Our target is an SH3 domain-containing protein, or possibly one domain of it: MSTMYEDVDIENPDGVSGDGNDICDGLIGVVVNCLSLNIREKASVDSDVIAEAKALDELKIDMVNSNDDWYAVCTVAGIEGFCMKKFIAVRK

We start from this antibody Fv: VH: QITLKESGPTLVKPTQTLTLTCTVSGFSVENFSVNWIRQPPGKALEWLGVILLLDPKEYNAAFMSRLTITKDNSKNQVVLTMNNMDPVDTATYYCARDTGRSEPTAFLYWGQGTLVTVSS VL: DIQMTQSPSSLSASVGDRVTITCKASQDIEHLLAWYQQKPGKAPKLLIYDASKRLTGVPDRFSGSGYGTDFTFTISSLQPEDIATYFCQQDFRPVATFGQGTKLEIK

Co-folded model of the target and the binder:
Amino acid sequence: MSTMYEDVDIENPDGVSGDGNDICDGLIGVVVNCLSLNIREKASVDSDVIAEAKALDELKIDMVNSNDDWYAVCTVAGIEGFCMKKFIAVRK
Amino acid sequence: QITLKESGPTLVKPTQTLTLTCTVSGFSVENFSVNWIRQPPGKALEWLGVILLLDPKEYNAAFMSRLTITKDNSKNQVVLTMNNMDPVDTATYYCARDTGRSEPTAFLYWGQGTLVTVSS
Amino acid sequence: DIQMTQSPSSLSASVGDRVTITCKASQDIEHLLAWYQQKPGKAPKLLIYDASKRLTGVPDRFSGSGYGTDFTFTISSLQPEDIATYFCQQDFRPVATFGQGTKLEIK
Repeated sequence: MSTMYEDVDIENPDGVSGDGNDICDGLIGVVVNCLSLNIREKASVDSDVIAEAKALDELKIDMVNSNDDWYAVCTVAGIEGFCMKKFIAVRK
Repeated sequence: QITLKESGPTLVKPTQTLTLTCTVSGFSVENFSVNWIRQPPGKALEWLGVILLLDPKEYNAAFMSRLTITKDNSKNQVVLTMNNMDPVDTATYYCARDTGRSEPTAFLYWGQGTLVTVSS
Repeated sequence: DIQMTQSPSSLSASVGDRVTITCKASQDIEHLLAWYQQKPGKAPKLLIYDASKRLTGVPDRFSGSGYGTDFTFTISSLQPEDIATYFCQQDFRPVATFGQGTKLEIK
């Protein structure tokens, strides 16, 4: 039984991206200048905190879904969210 | 009891290097960010930079070519080094601890400040 | 860098007056704004964070409001010990920037 792959290869149509985790295939960012980094559901300080990263934790950065002040990121636990760029040092 | 204290006061001649030491108690510099902020006489505060970890660090771009912030965890000290001092750098220099969280990062605790005078 | 502009630059008021100080950011900073009090020869003291949240131990007469670019700091009933300079500070981008301050005096 074969399934159409196009939906899997396309971005998150419903905003649910845990399985399609392709937004996390990118640069590595390191948490800097805070002990506790909020990972938020949306790119805003008004949105819910859905995960926490600690100083020196590594996050995968999706540059395509990032904006001027927020990185779209994926934690090692596979949680997808947003964090402020000012707390991330991008590793080569 | 959380305290921060800057070394000094300091008189520096133009072109010389400033070194200020912030000694803290009541918390570890391993665990909280320490910021340097200065205030020229009668002017607004200017943020200089922050350190939590040895690297990476964050500096104000206006100062980054001549500014270094380091720390010694065993002495619970943070050190500001600023090269090529000029009379316009005359100010009160403060070290300050923020919240340690990504948002907000407001400056909760301040040292008493130390006057740095740059003149011949 | 985000420019913070306060008004007025100085203000004279009587004990018991309501005092209002404004701060404008050059770009949207959401609610990431702090207010400080600084008395002559002393370090700044944090009063308000996240635009409207009072730090523990700060009297109820101090309040803040605003979102985006326009922020307000209010002293509901001015007391003699409130003589100071007040500044805002944006907490949104890595280069923290401060307003130029509002010097508050009592008539």

The site runs from Val32, Leu35 and Leu56, under the heavy chain, past Asn38 and Arg40, to Val45, Asp69, Met84 and Lys86, under the light chain. Binder residues always carry VH or VL, numbered sequentially along each chain; the rest are the target's. Every structure and outcome here is a model's prediction, with nothing measured experimentally. Each variant is built on the best design so far, the incumbent.

We begin with VH I51N, in CDR-H2, where the isoleucine has no steady hold on the target. Predicted binding is flat against the incumbent. The asparagine finds no partner either, which probably explains the tolerance, although VH Arg101 gains a salt bridge to Glu52. We keep the starting design.

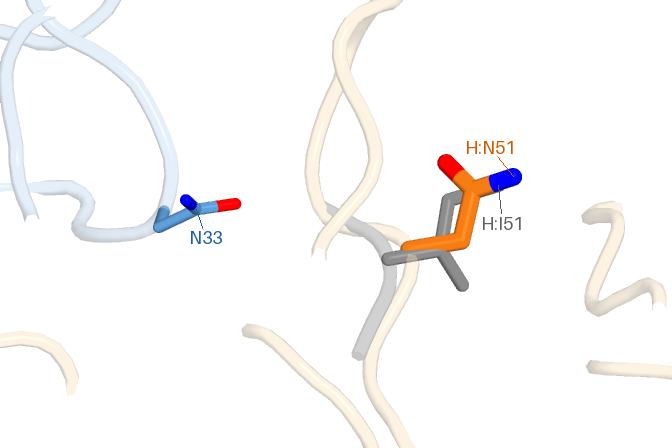
VH I51N is shown near Asn33, with the old side chain gray, the new one orange and the target blue. These views use one predicted model apiece and draw its polar contacts as dashes; some don't hold up in repeat predictions, and the text doesn't count them.

Next come VH V50T and VL R93T. The valine grazes Asn33, and the arginine forms a salt bridge with Asp69. Computed affinity shows no real departure from the incumbent. VH Thr50 makes no lasting contact, while VL Thr93 gives up the bridge and makes a backbone hydrogen bond to Lys86. The bridge seems dispensable here, but neither mutation is kept.

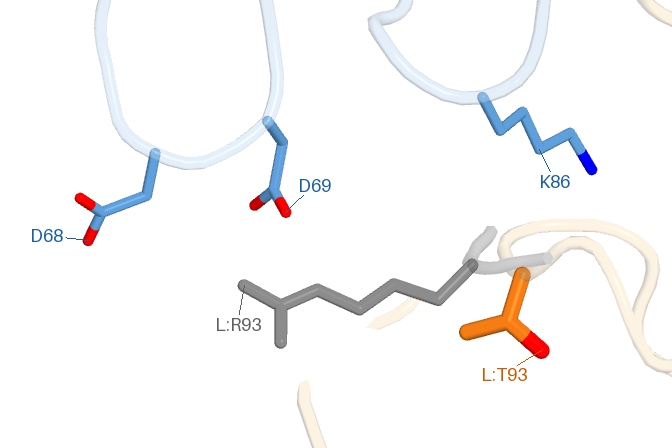
VL R93T is shown with Asp68, Asp69 and Lys86.

In CDR-H3 we pair VH G100N with VH R101N. The glycine hydrogen-bonds, backbone to backbone, with Leu35 and Ser36; the arginine brushes Cys34 and Ser36. The model calls this a likely poorer binder than the incumbent. It cannot place the variant reliably, so we have no new contacts to read and cannot separate the two mutations.

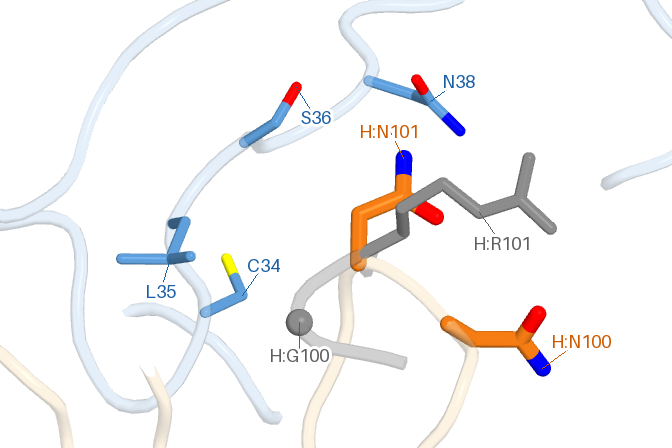
VH G100N and R101N are laid onto the earlier design's pose, beside Cys34, Leu35, Ser36 and Asn38.

Now take VH L53I with VH G100Q, changing a leucine that rests against Leu56 and that same glycine. Predicted binding is down against the incumbent. Again no dependable structure emerges. The shared loss of glycine makes it a suspect, though the isoleucine could contribute.

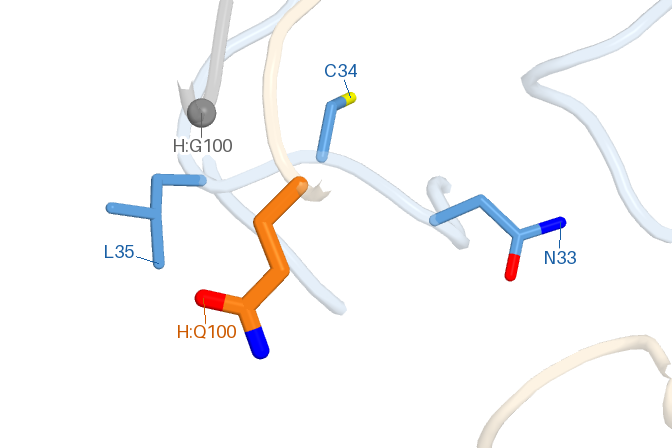
VH G100Q is shown with Asn33, Cys34 and Leu35.

VH E30D shortens a CDR-H1 glutamate that has no regular partner on the target. Modelled affinity stays about level with the incumbent. The aspartate is equally unengaged and keeps the charge, so the interface presumably notices little. The glutamate stays.

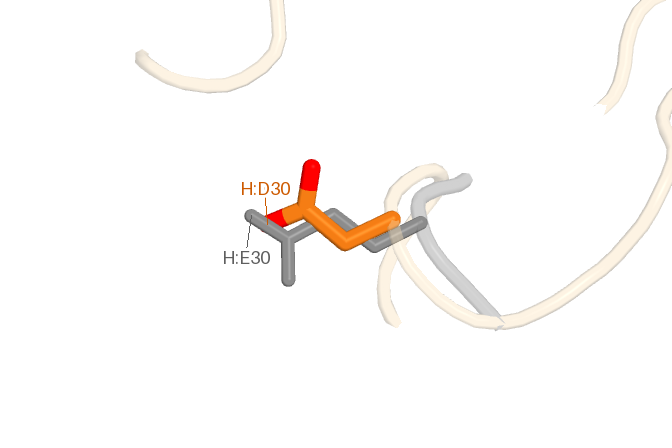
VH E30D is shown with no target residue close enough to draw.

VH G100H changes only the glycine that pairs with Leu35 and Ser36. The prediction is a likely poorer binder than the incumbent, with no trustworthy pose. This time the position is isolated. Glycine fits tight spaces and adopts backbone angles that other residues resist, and either property could explain why asparagine, glutamine and histidine all accompany a decline.

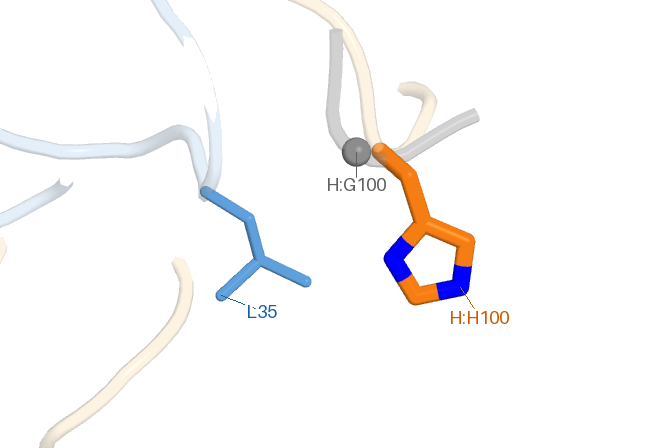
VH G100H is shown beside Leu35.

Consider VH N31K with VH E103D. The asparagine just reaches Leu35. The glutamate hydrogen-bonds to Asn38, forms a salt bridge with Arg40, and lies against Val45 and Met84. Computed binding falls below the incumbent's, and the pose is uncertain. A charge beside the greasy Leu35 might be unwelcome, or the shorter acid might reach less well; we cannot tell which.

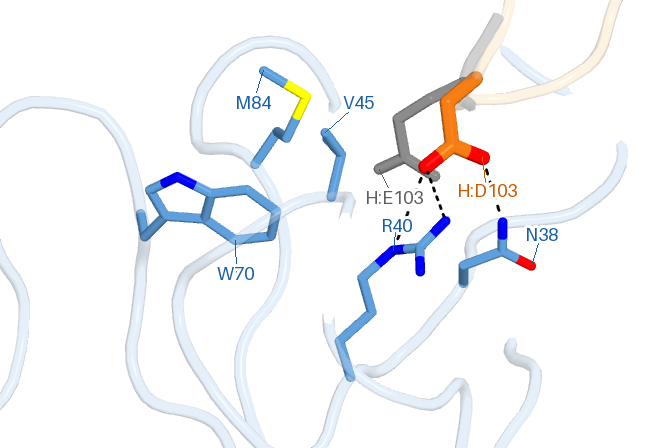
VH E103D is shown among Asn38, Arg40, Val45, Trp70 and Met84.

VH N31M changes that asparagine at the edge of Leu35 again, now with VL P94I, whose proline lies against Lys86. Predicted affinity shows a large improvement over the incumbent. The methionine packs against Leu35, and the isoleucine keeps the Lys86 contact. VH Ser33 gains a hydrogen bond to Asn33, while VH Leu52 and the VH Leu53 backbone engage Val32. Some contacts go, including the bond from VH Gly100 to Ser36. Covering Leu35 with a flexible nonpolar side chain plausibly helps, but the credit belongs to the pair, and we carry both forward.

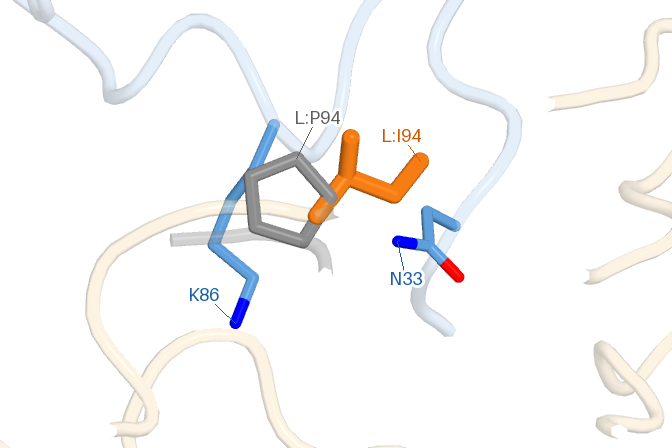
VL P94I is shown with Asn33 and Lys86.

Then we have VH P56V and VL H31N. In the incumbent, the proline sits against Ala89 and the histidine against Val45. The model rates this a likely better binder. The valine keeps the Ala89 contact, while the asparagine only skims Val45. These contacts don't explain the gain, though replacing proline might relax CDR-H2. Both mutations join the incumbent.

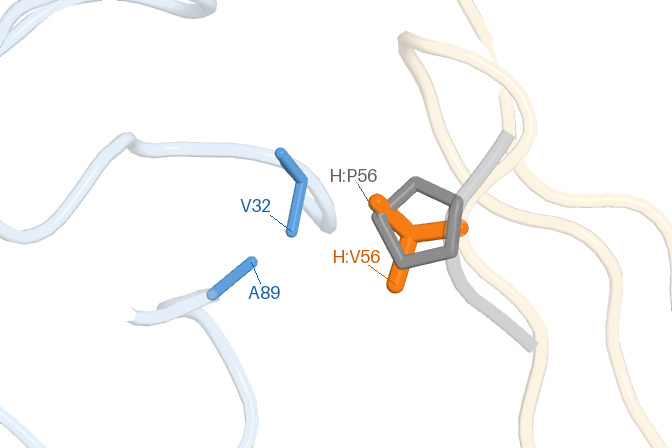
VH P56V is shown with Val32 and Ala89.

VH R101L replaces an arginine in glancing contact with Cys34, Ser36 and Phe87. Expected binding is flat against the incumbent. The leucine still grazes Cys34 and Phe87, and VL Asp91 loses a salt bridge to Lys86. The arginine's side chain apparently contributes little, and the incumbent stands.

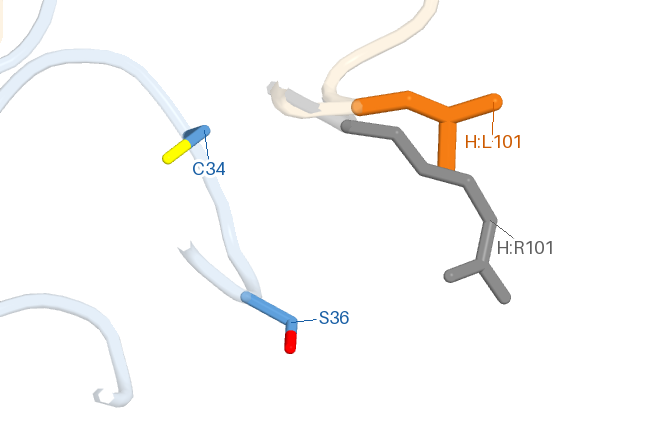
VH R101L is shown with Cys34 and Ser36.

Now we combine VH L53T and VH E103P. The leucine pairs with the Val32 backbone and packs against Val32 and Leu56; the glutamate holds Asn38 and Arg40. Computed affinity shows a steep decline from the incumbent. The threonine makes only faint contacts, and the proline lies on Val45 and Met84 without either polar link. Weakening a hydrophobic patch and a polar anchor together probably outweighs the contacts gained by VH Ser102 and VH Thr105.

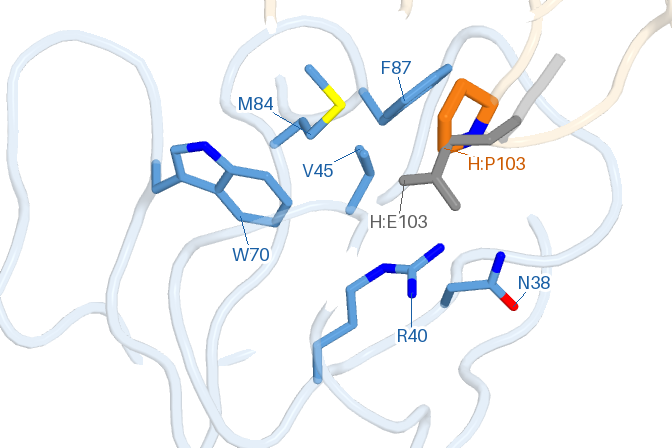
VH E103P is shown among Asn38, Arg40, Val45, Trp70, Met84 and Phe87.

Next door, VH P104S replaces a proline with no consistent target contact. This is predicted to be a better binder than the incumbent. The serine itself hardly reaches Lys86, but VH Gly100 regains its bond to Ser36, VH Ser102 adds a backbone hydrogen bond to Asn38, and VH Leu54 meets Val32. VL Asp91 loses its salt bridge to Lys86. Removing the rigid ring may let CDR-H3 settle against the target's strand. We carry the serine forward.

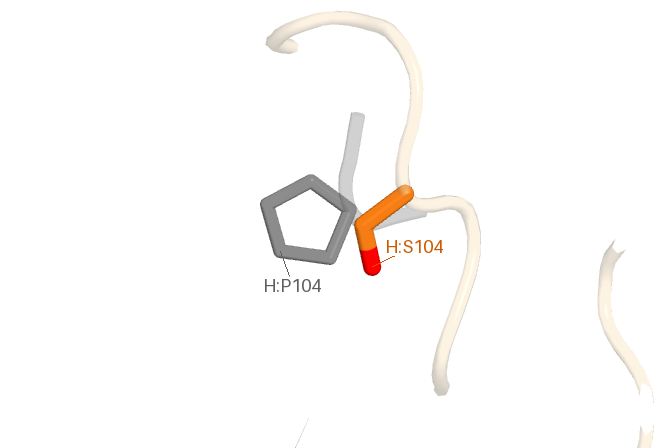
VH P104S is shown with no target residue near enough to draw.

VH E103N comes with VL D91E. The glutamate now touches Val45, Trp70 and Met84 besides holding Asn38 and Arg40, and both old residues make backbone hydrogen bonds to Lys86. Modelled binding is down against the incumbent. The Lys86 bonds survive, but the asparagine otherwise offers only a hydrogen bond to Arg40. Lost charge and packing are plausible causes, though neither mutation is tested alone.

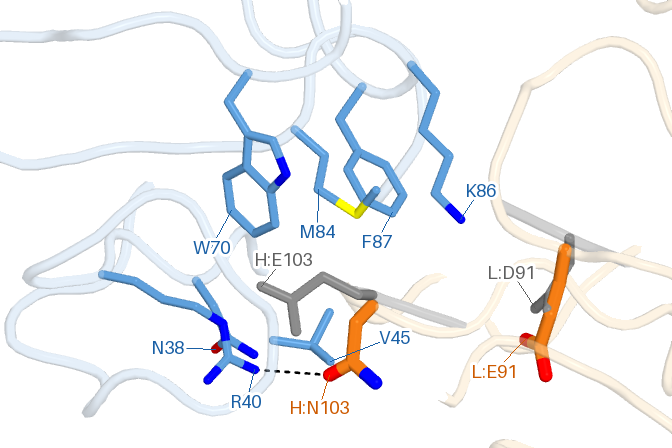
VH E103N and VL D91E are shown with target residues including Asn38, Arg40 and Lys86.

Take VH S104E with VL F92K. The serine brushes Lys86, and the phenylalanine covers Asp69 and Met84. Predicted affinity declines from the incumbent. The glutamate finds no steady partner, while the lysine forms a salt bridge with Asp69 but leaves Met84. VH Ser102 and VH Glu103 each lose a backbone hydrogen bond. New charge pairing apparently cannot repay those losses.

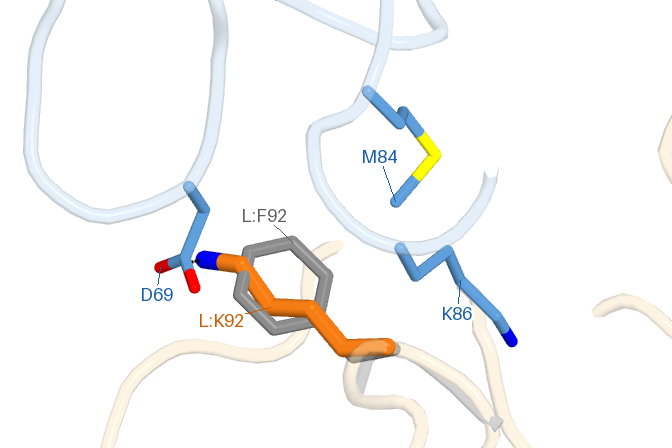
VL F92K is shown with Asp69, Met84 and Lys86.

VL F92W changes the same ring over Asp69 and Met84, alongside VH S102H, whose serine hydrogen-bonds to Ser36 and Asn38 and nestles against Leu37 and Phe87. The model puts this roughly on par with the incumbent. The histidine bonds only to Asn38, and VH Gly100 loses its backbone pairing. The tryptophan keeps the old packing and adds Trp70 and a hydrogen bond to Asp69. Gains and losses may cancel, and we keep neither mutation.

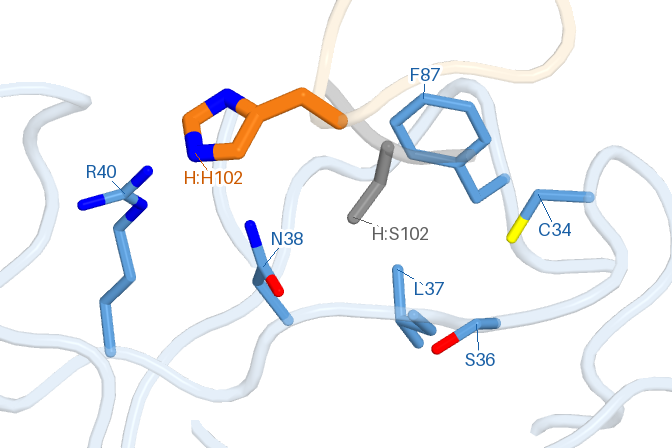
VH S102H is shown with Cys34, Ser36, Leu37, Asn38, Arg40 and Phe87.

VH L52W enlarges a leucine lying against Val32 and Asn33. Computed binding drops relative to the incumbent. The tryptophan touches the same two residues, while VH Thr105 loses its packing against Lys86 and VL Glu30 its hydrogen bond to Trp70. The extra bulk may shift the whole Fv without gaining a partner.

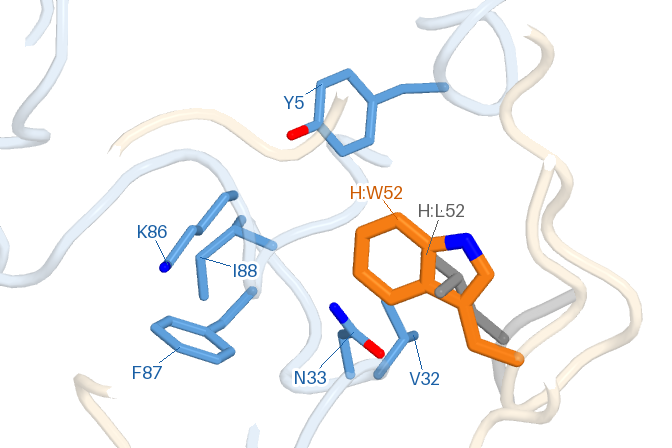
VH L52W is shown near Val32, Asn33, Lys86 and Phe87, with the old binder laid onto the new pose.

Now pair VH S33V with VH E103D. The serine hydrogen-bonds to Asn33, and the glutamate holds its network around Asn38 and Arg40. Expected affinity shows a decline from the incumbent. The valine, lacking a hydroxyl, merely grazes Val32 and Asn33, and the aspartate scarcely reaches Asn38. Either loss of polar contact could be responsible.

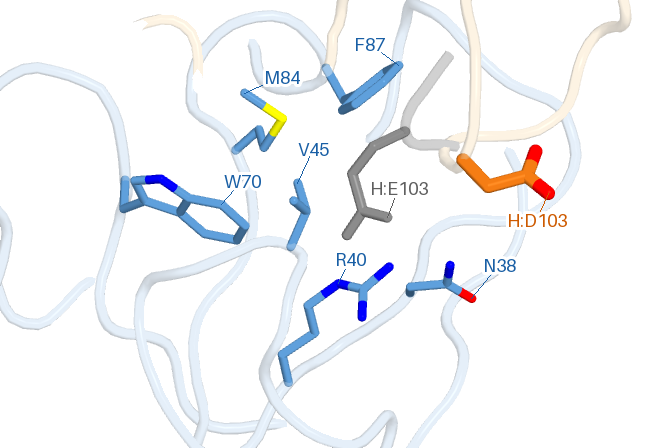
VH E103D is shown with Asn38, Arg40, Val45, Trp70, Met84 and Phe87.

VH E103D shortens that glutamate at Asn38 and Arg40 again, this time with VH R101L, whose arginine skims Cys34 and Ser36. The prediction is a binder likely on par with the incumbent. Here the aspartate keeps the Asn38 hydrogen bond, the Arg40 salt bridge and the packing against Val45 and Met84, although VH Gly100 loses its backbone pairing. So the shorter acid seems able to serve, depending on its company. The incumbent stays.

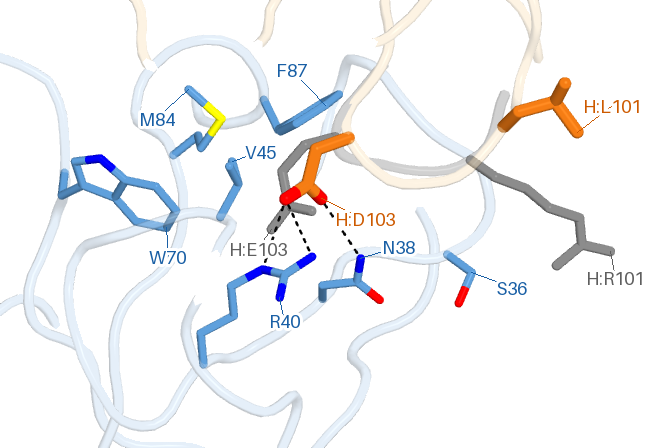
VH E103D and R101L are shown with target residues including Ser36, Asn38, Arg40 and Met84.

The best design overall carries VH N31M, P56V and P104S with VL H31N and P94I, and is predicted to bind far better than the start, through a confidently modelled interface.

Here is its sequence: VH: QITLKESGPTLVKPTQTLTLTCTVSGFSVEMFSVNWIRQPPGKALEWLGVILLLDVKEYNAAFMSRLTITKDNSKNQVVLTMNNMDPVDTATYYCARDTGRSESTAFLYWGQGTLVTVSS VL: DIQMTQSPSSLSASVGDRVTITCKASQDIENLLAWYQQKPGKAPKLLIYDASKRLTGVPDRFSGSGYGTDFTFTISSLQPEDIATYFCQQDFRIVATFGQGTKLEIK

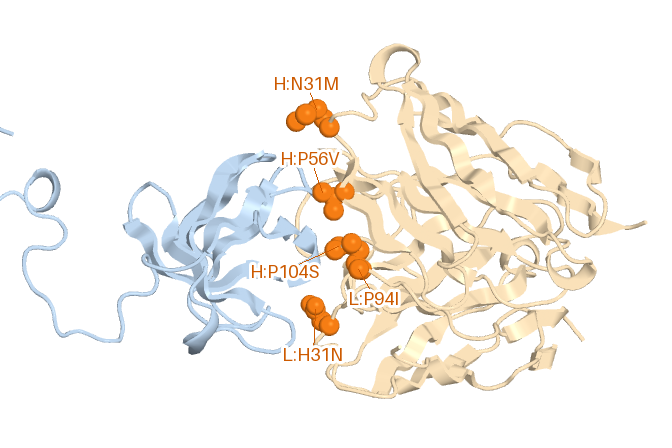
The whole final complex is shown with the target pale blue, the binder pale orange and side chains that differ from the start as orange spheres.

So what does this target want? At the centre, the predictions favor a CDR-H3 that lies along Leu35 to Asn38. That means glycine at VH 100, serine over proline at VH 104, and an acid at VH 103 facing Arg40, with glutamate more dependable than aspartate. VH Ser102 supplies further hydrogen bonds, though histidine is tolerated alongside VL Trp92.

Over Val32, Leu35 and Leu56, they favor nonpolar side chains: VH Met31, VH Phe32 and the leucines at VH 52 to 54, with VH Ser33 offering a hydroxyl to Asn33. On the other flank, they favor an aromatic ring at VL 92 over Met84. Remember that VH Met31 with VL Ile94, and VH Val56 with VL Asn31, are supported only as pairs.

The predictions argue most directly against replacing VH Gly100 or putting tryptophan at VH 52. On the evidence of paired mutations, they also discourage removing the charge at VH 103 or trading the ring at VL 92 for a salt bridge.